Substitutions in a minibinder against a HIT domain-containing protein

The target is a HIT domain-containing protein from Chloroflexota.

Target sequence: MSSIFSGIPSDKWIMNNDLAFAILDIYPASEGHTLFIPKREIETFFEINNNELKAIKDLINKRKDEISKEDESVEGFNILINNGAIAGQTVFHLHFHLIPRRKNDSSQENFFSNLGKARS

Starting binder sequence: SITYEEWMEEMMVKRLIKTIKRLIREIKEAIRKGRGSRKELEELLKDVREFLEAVEKGELSDVQEILRRYKANMRRLYAIKQ

Here is the predicted structure of the unmutated complex.
Amino acid sequence: MSSIFSGIPSDKWIMNNDLAFAILDIYPASEGHTLFIPKREIETFFEINNNELKAIKDLINKRKDEISKEDESVEGFNILINNGAIAGQTVFHLHFHLIPRRKNDSSQENFFSNLGKARS
Amino acid sequence: SITYEEWMEEMMVKRLIKTIKRLIREIKEAIRKGRGSRKELEELLKDVREFLEAVEKGELSDVQEILRRYKANMRRLYAIKQ
Repeated sequence: MSSIFSGIPSDKWIMNNDLAFAILDIYPASEGHTLFIPKREIETFFEINNNELKAIKDLINKRKDEISKEDESVEGFNILINNGAIAGQTVFHLHFHLIPRRKNDSSQENFFSNLGKARS
Repeated sequence: SITYEEWMEEMMVKRLIKTIKRLIREIKEAIRKGRGSRKELEELLKDVREFLEAVEKGELSDVQEILRRYKANMRRLYAIKQ
């Protein structure tokens, strides 16, 4: 059984390395919202190995730099992972969210509520 | 000849069907283990089965609405189990 992420054509990966790839979230919480996914189909952060974690971090850093260079309005980022259904996980293939934050975002309270509605 | 976005939405619906089926298994396990009111769990099970059927038949196809209803049912399970 393969996850939805495993079926994404590689020409839709916006970046990748040996162990991980990145795609744009189709329901972004903010412009530039990116998902980072280990190629191995594991469900949660607690199954990731050190090589995979480094591969993910390398892509997140590269994407963060790319976004910051292209958009001076970005002032920070959320990085989050939903582990388990009660925490909001709906796709049971581990994915890290990188979410750009800007001065005119919704209030923090509203922003986190919108994350709950739009996450896959 | 569908767009990537349309393809992703179709794949998301198919994946959400599996996720709803996982929720059904969790409800059945709670019933089996006596983890909460049996009456409330059986009512939830009926509601989630009807929800699944609507999604499988294409009567409910909007990914965000499916997610909203899934999350509401999931929270209902955990409230009953407490």

All structures and binding effects here are computed rather than measured, and they could be mistaken.

1. With arginine in place of Tyr70, the binder is predicted to hold the target less tightly. Tyr70, on the binder's third helix, rests against target Thr90, and the variant cannot be placed on the target with confidence. A flexible, charged chain is probably a poor stand-in for that ring.

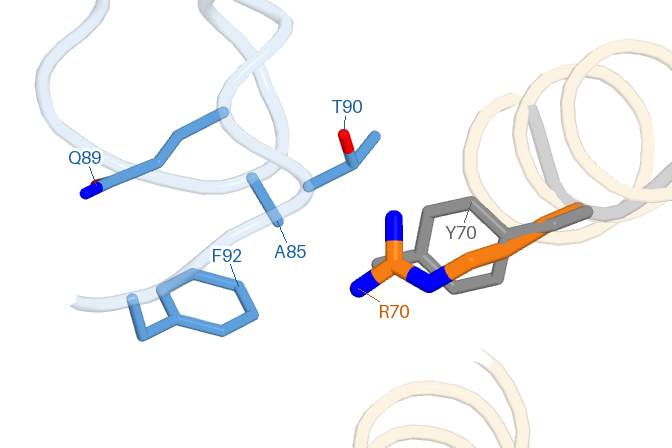
Arginine (orange) in place of Tyr70 (gray), overlaid on the earlier design's pose, with target Ala85, Gln89, Thr90 and Phe92 in blue. In every panel, a dashed line is a polar contact in that particular model; the discussion ignores those that don't recur across predictions.

2. Now, when it comes to tyrosines in place of both Val63 and Gln64, predicted binding gets worse than that of the starting design. Both original residues, on the third helix, lean on target Tyr27. The variant's position is uncertain, but two added rings may crowd that spot.

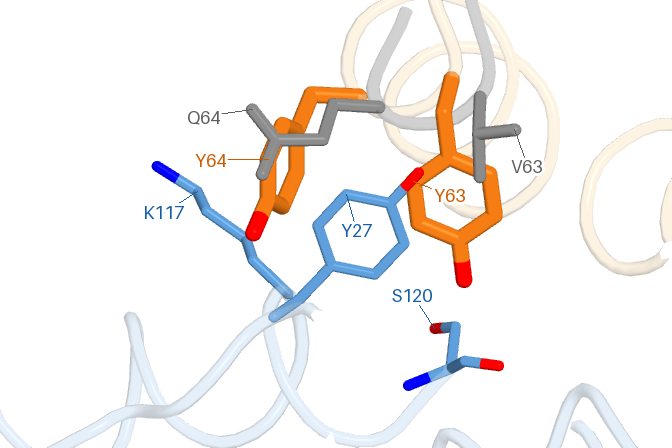
Tyrosines in place of Val63 and Gln64, with target Tyr27, Lys117 and Ser120.

3. Once methionine is introduced in place of Val63, the design becomes a weaker binder in the prediction. Valine's contact with target Tyr27 gives way to no clear arrangement. Methionine is also hydrophobic, so this site may prefer a compact shape, which would fit the tyrosine result too.

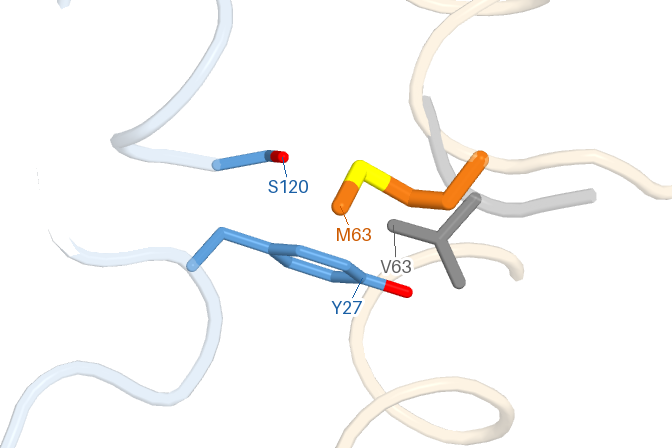
Methionine in place of Val63, with target Tyr27 and Ser120.

4. The computed affinity of the variant with lysines in place of Tyr4 and Thr19 comes out behind the best design so far. On the binder's first helix, Tyr4 lies against target Ile8 and Lys12, while Thr19 hydrogen-bonds to the backbone of target Thr90. Either loss could matter, and no dependable structure tells us which.

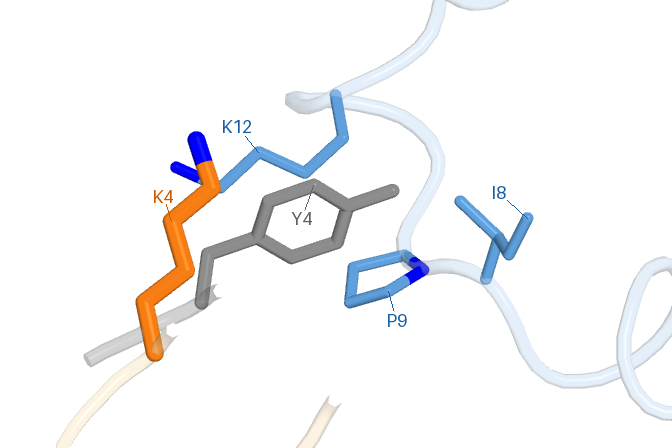
Lysine in place of Tyr4, overlaid on the earlier design's pose, with target Ile8, Pro9 and Lys12.

5. With valine in place of Lys18, the modelled binder appears to bind just as tightly. Lys18, on the first helix, touches target Met1, whereas valine finds no lasting partner. That contact with the tip of the target chain seems to be worth little. The starting design stays.

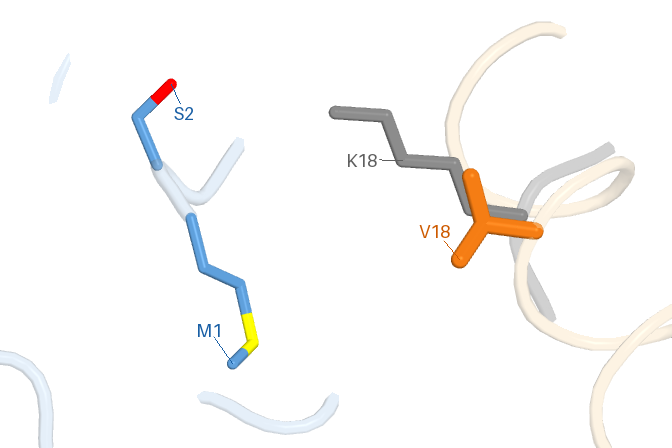
Valine in place of Lys18, with target Met1 and Ser2.

6. When it comes to leucine in place of Glu9 together with histidine in place of Lys18, predicted binding gets worse. Leucine cannot make the hydrogen bond that Glu9, on the first helix, forms with target Tyr27. That is a plausible cause, but the complex is poorly defined and histidine may contribute.

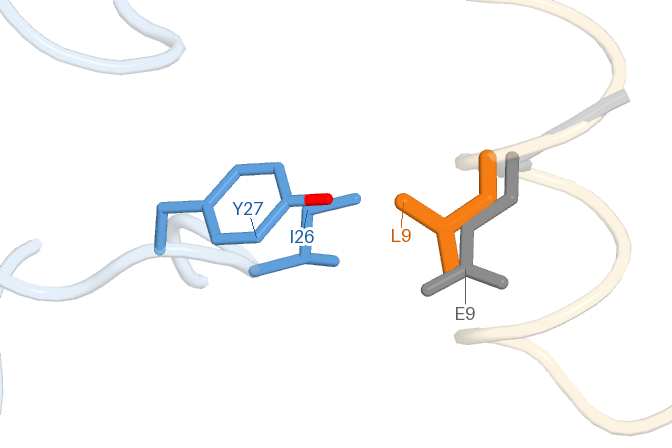
Leucine in place of Glu9, with target Ile26 and Tyr27.

7. Once we have arginine in place of Tyr4 and glutamate in place of Lys18, the expected result is a weaker binder. No convincing binding mode emerges. Removing the ring from target Ile8 and Lys12 may be costly, though we cannot separate that from the charge reversal at binder position 18.

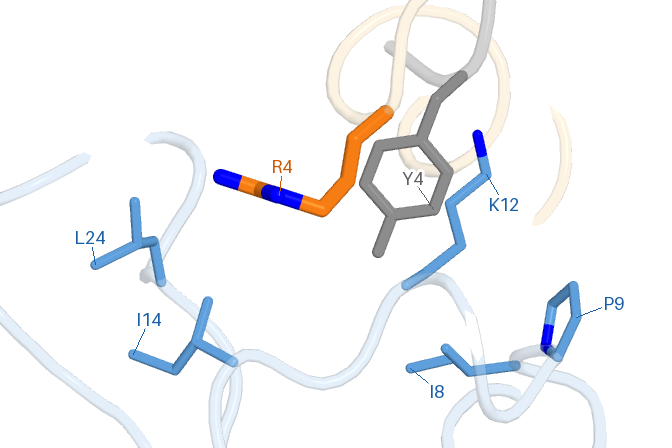
Arginine in place of Tyr4, with target Ile8, Pro9, Lys12, Ile14 and Leu24.

8. The predicted affinity with alanine in place of Lys71 falls behind the best design so far, still the starting one. Lys71 reaches from the third helix to hydrogen-bond with the backbone of target Gly116. The variant's contacts are uncertain, but alanine probably lacks the reach to engage the target from here.

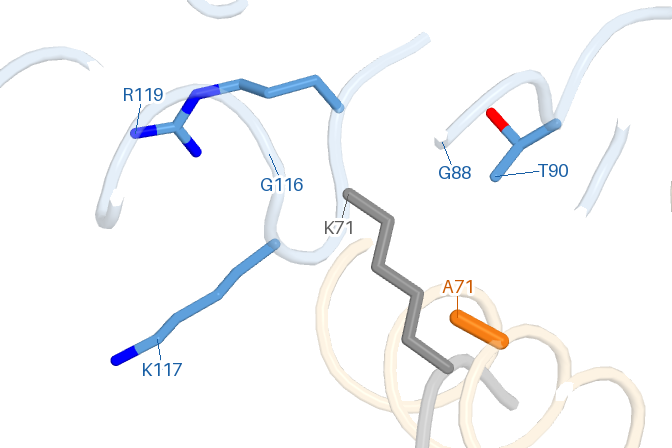
Alanine in place of Lys71, with target Gly88, Thr90 and Gly116.

9. With lysine in place of Leu67 and valine in place of Met74, the binder is predicted to bind far more tightly. Both sit on the third helix. Leu67 presses on target Thr90, while lysine only grazes Thr90 and Ser120. Met74 meets target Ala85, while valine meets both Ala85 and Ile86. Elsewhere, binder Lys71 settles against target Gly88, and binder Lys18 leaves target Met1. A short, branched side chain may suit the hydrophobic patch at Ala85 and Ile86, but neither substitution is tested alone. Both are carried forward.

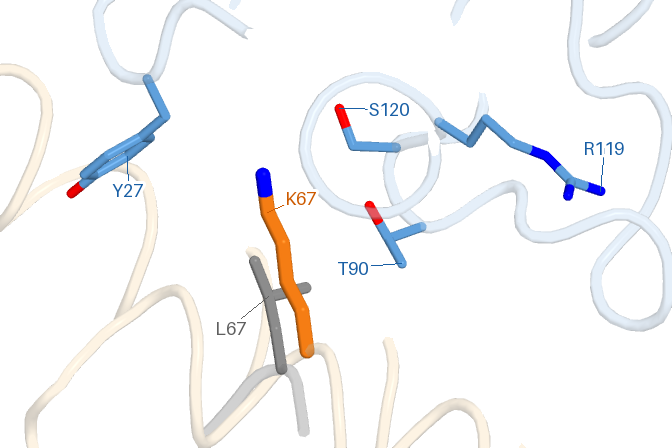
Lysine in place of Leu67, with target Tyr27, Thr90, Arg119 and Ser120.

10. Now, for aspartate in place of Glu5 and alanine in place of Leu16, computed binding gets much worse than in that new best design. On the first helix, aspartate brushes target Ile26 just as glutamate does, and alanine gives up leucine's faint touch on target Thr90. Binder Met12 also loses its packing against target Val91. These peripheral residues may support their neighbours, though their own contacts hardly explain so large a drop.

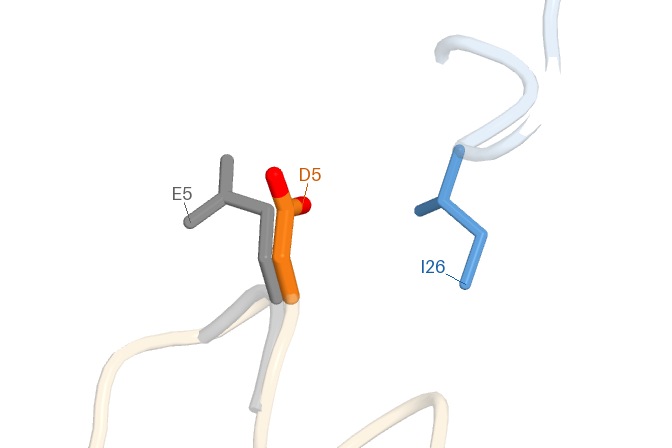
Aspartate in place of Glu5, with target Ile26.

11. Once glutamate is introduced in place of Met8, we get a far weaker predicted binder. Met8, on the first helix, nestles among target Ile4, Ile8 and Ile26, and the variant finds no reliable fit. Burying a carboxylate among isoleucines would strip away its water without offering a polar partner, which likely explains the loss.

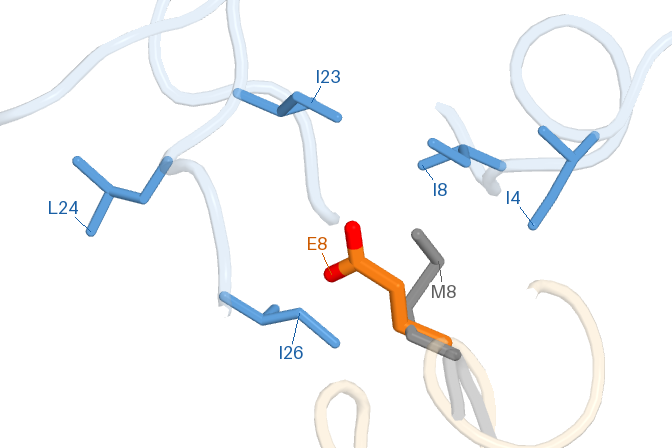
Glutamate in place of Met8, with target Ile4, Ile8, Ile23, Leu24 and Ile26.

12. The modelled affinity with aspartate in place of Tyr4 comes out far behind the best design so far. An acid could in principle pair with target Lys12, but no trustworthy complex results. This single substitution shows that the position matters, probably because the ring offers a broad packing surface that aspartate lacks.

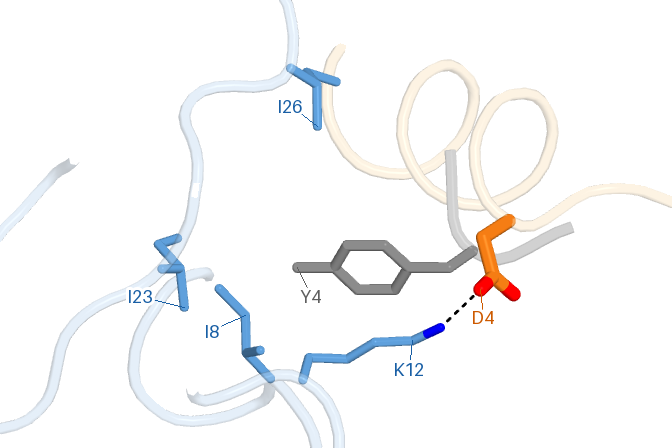
Aspartate in place of Tyr4, with target Ile8, Lys12, Ile23 and Ile26.

13. With glutamate in place of Tyr4, the binder is expected to bind far less tightly. The longer acid again leaves the placement unresolved. Variants with either charge here have now all lost ground, which suggests that the ring's packing beside target Ile8 and Lys12 counts for more than charge pairing.

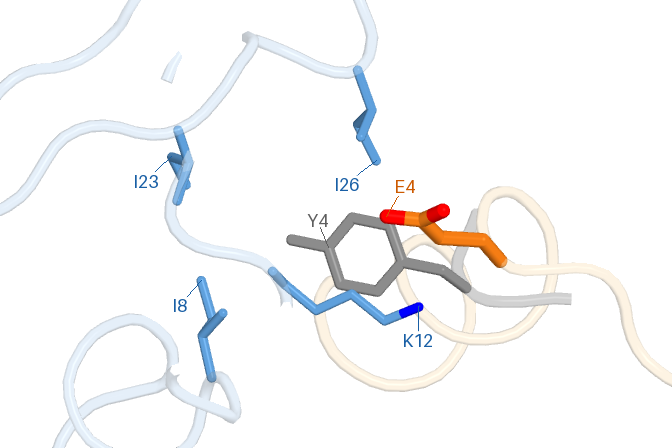
Glutamate in place of Tyr4, with target Ile8, Lys12, Ile23 and Ile26.

14. When it comes to isoleucine in place of Lys67, predicted binding stays about where it is. Lysine's glancing contacts with target Thr90 and Ser120 are traded for packing against target Ala118. A positive charge therefore seems unnecessary here, although lysine remains in the best design so far.

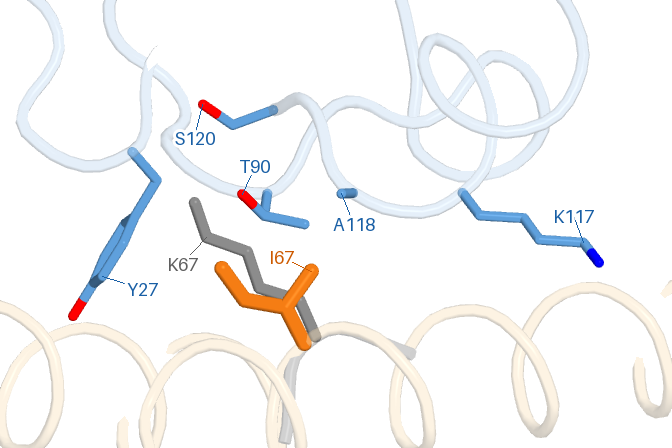
Isoleucine in place of Lys67, with target Thr90, Ala118 and Ser120.

15. Once valine stands in place of Arg22, the design becomes a much weaker binder in the model. Arg22, on the first helix, forms a salt bridge with target Glu43 and lies against target Phe92. Valine keeps neither contact, presumably because it has neither the charge nor the length.

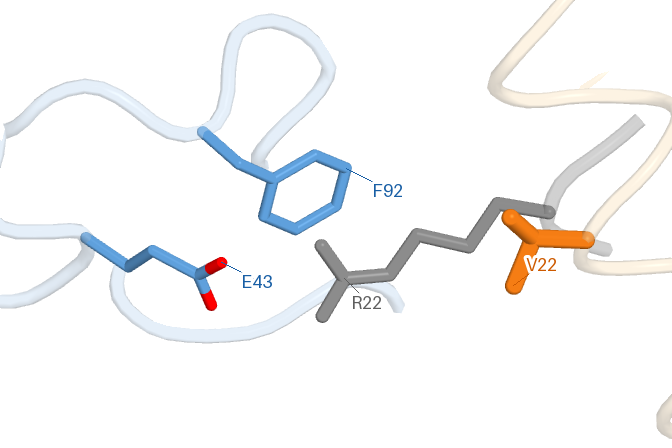
Valine in place of Arg22, with target Glu43 and Phe92.

16. The predicted affinity with glutamate in place of Arg15 comes out far ahead of the best design so far. Arginine, on the first helix, only skims target Ser2, Ile4, Val91 and Phe92. Glutamate hydrogen-bonds to the backbone of Ile4 and fits against Ile4 and Val91, while binder Lys18 gains a hydrogen bond to the backbone of target Ser2. Ile4 lies at the start of a target helix, where exposed backbone NH groups tend to welcome a negative charge, and that may be why an acid suits this spot. The substitution is carried forward.

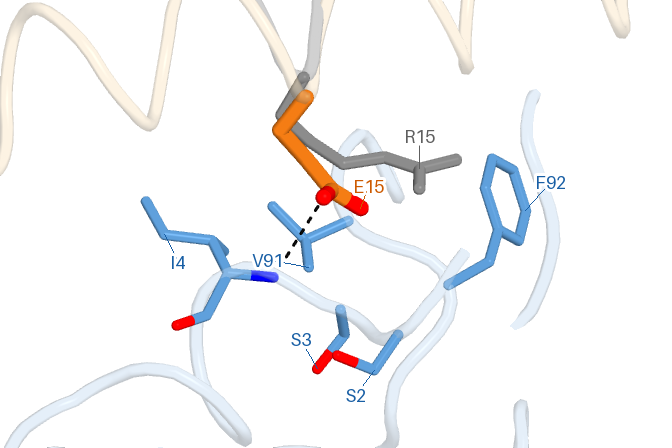
Glutamate in place of Arg15, with target Ser2, Ser3, Ile4, Val91 and Phe92.

17. With glutamate in place of Met11, the modelled binder appears to bind about as tightly. Either side chain packs from the first helix against target Ile4. Perhaps glutamate's carbon stem makes the contact while its charge stays in water. Methionine is retained.

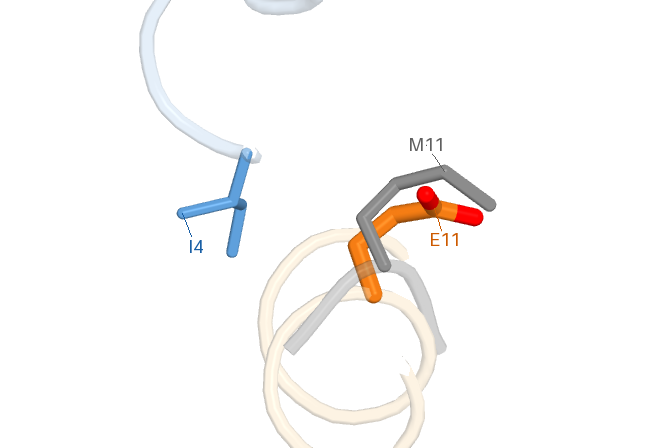
Glutamate in place of Met11, with target Ile4.

The best design overall is variant 16, with glutamate in place of Arg15, lysine in place of Leu67 and valine in place of Met74. It is predicted to bind far better than the starting design, through a confidently modelled interface.

Final binder sequence: SITYEEWMEEMMVKELIKTIKRLIREIKEAIRKGRGSRKELEELLKDVREFLEAVEKGELSDVQEIKRRYKANVRRLYAIKQ

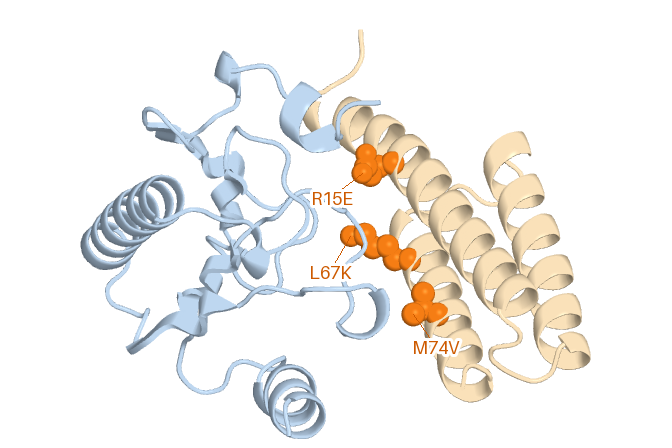
The whole final complex, with the target pale blue, the binder pale orange and the side chains that differ from the start as orange spheres.

So what does this target want? On the binder's first helix, the predictions favor an aromatic ring at position 4 and a hydrophobic side chain at position 8, with Trp7 and Met12 adding nonpolar contacts. They favor glutamate at 15, facing the backbone of target Ile4, and arginine at 22, reaching target Glu43 and Phe92. Binder Glu9 and Thr19 supply hydrogen bonds, though neither is tested alone.

On the third helix, they favor compact valine at 63, tyrosine at 70 and lysine at 71, along with valine at 74, whose benefit is seen only together with the change at 67. Binder positions 11, 18 and 67 each tolerate a very different side chain. The changes to avoid, by these predictions, are charge at 4 or 8, extra bulk at 63, arginine at 15 or 70, short side chains at 22 or 71, and shortening 5 and 16 together.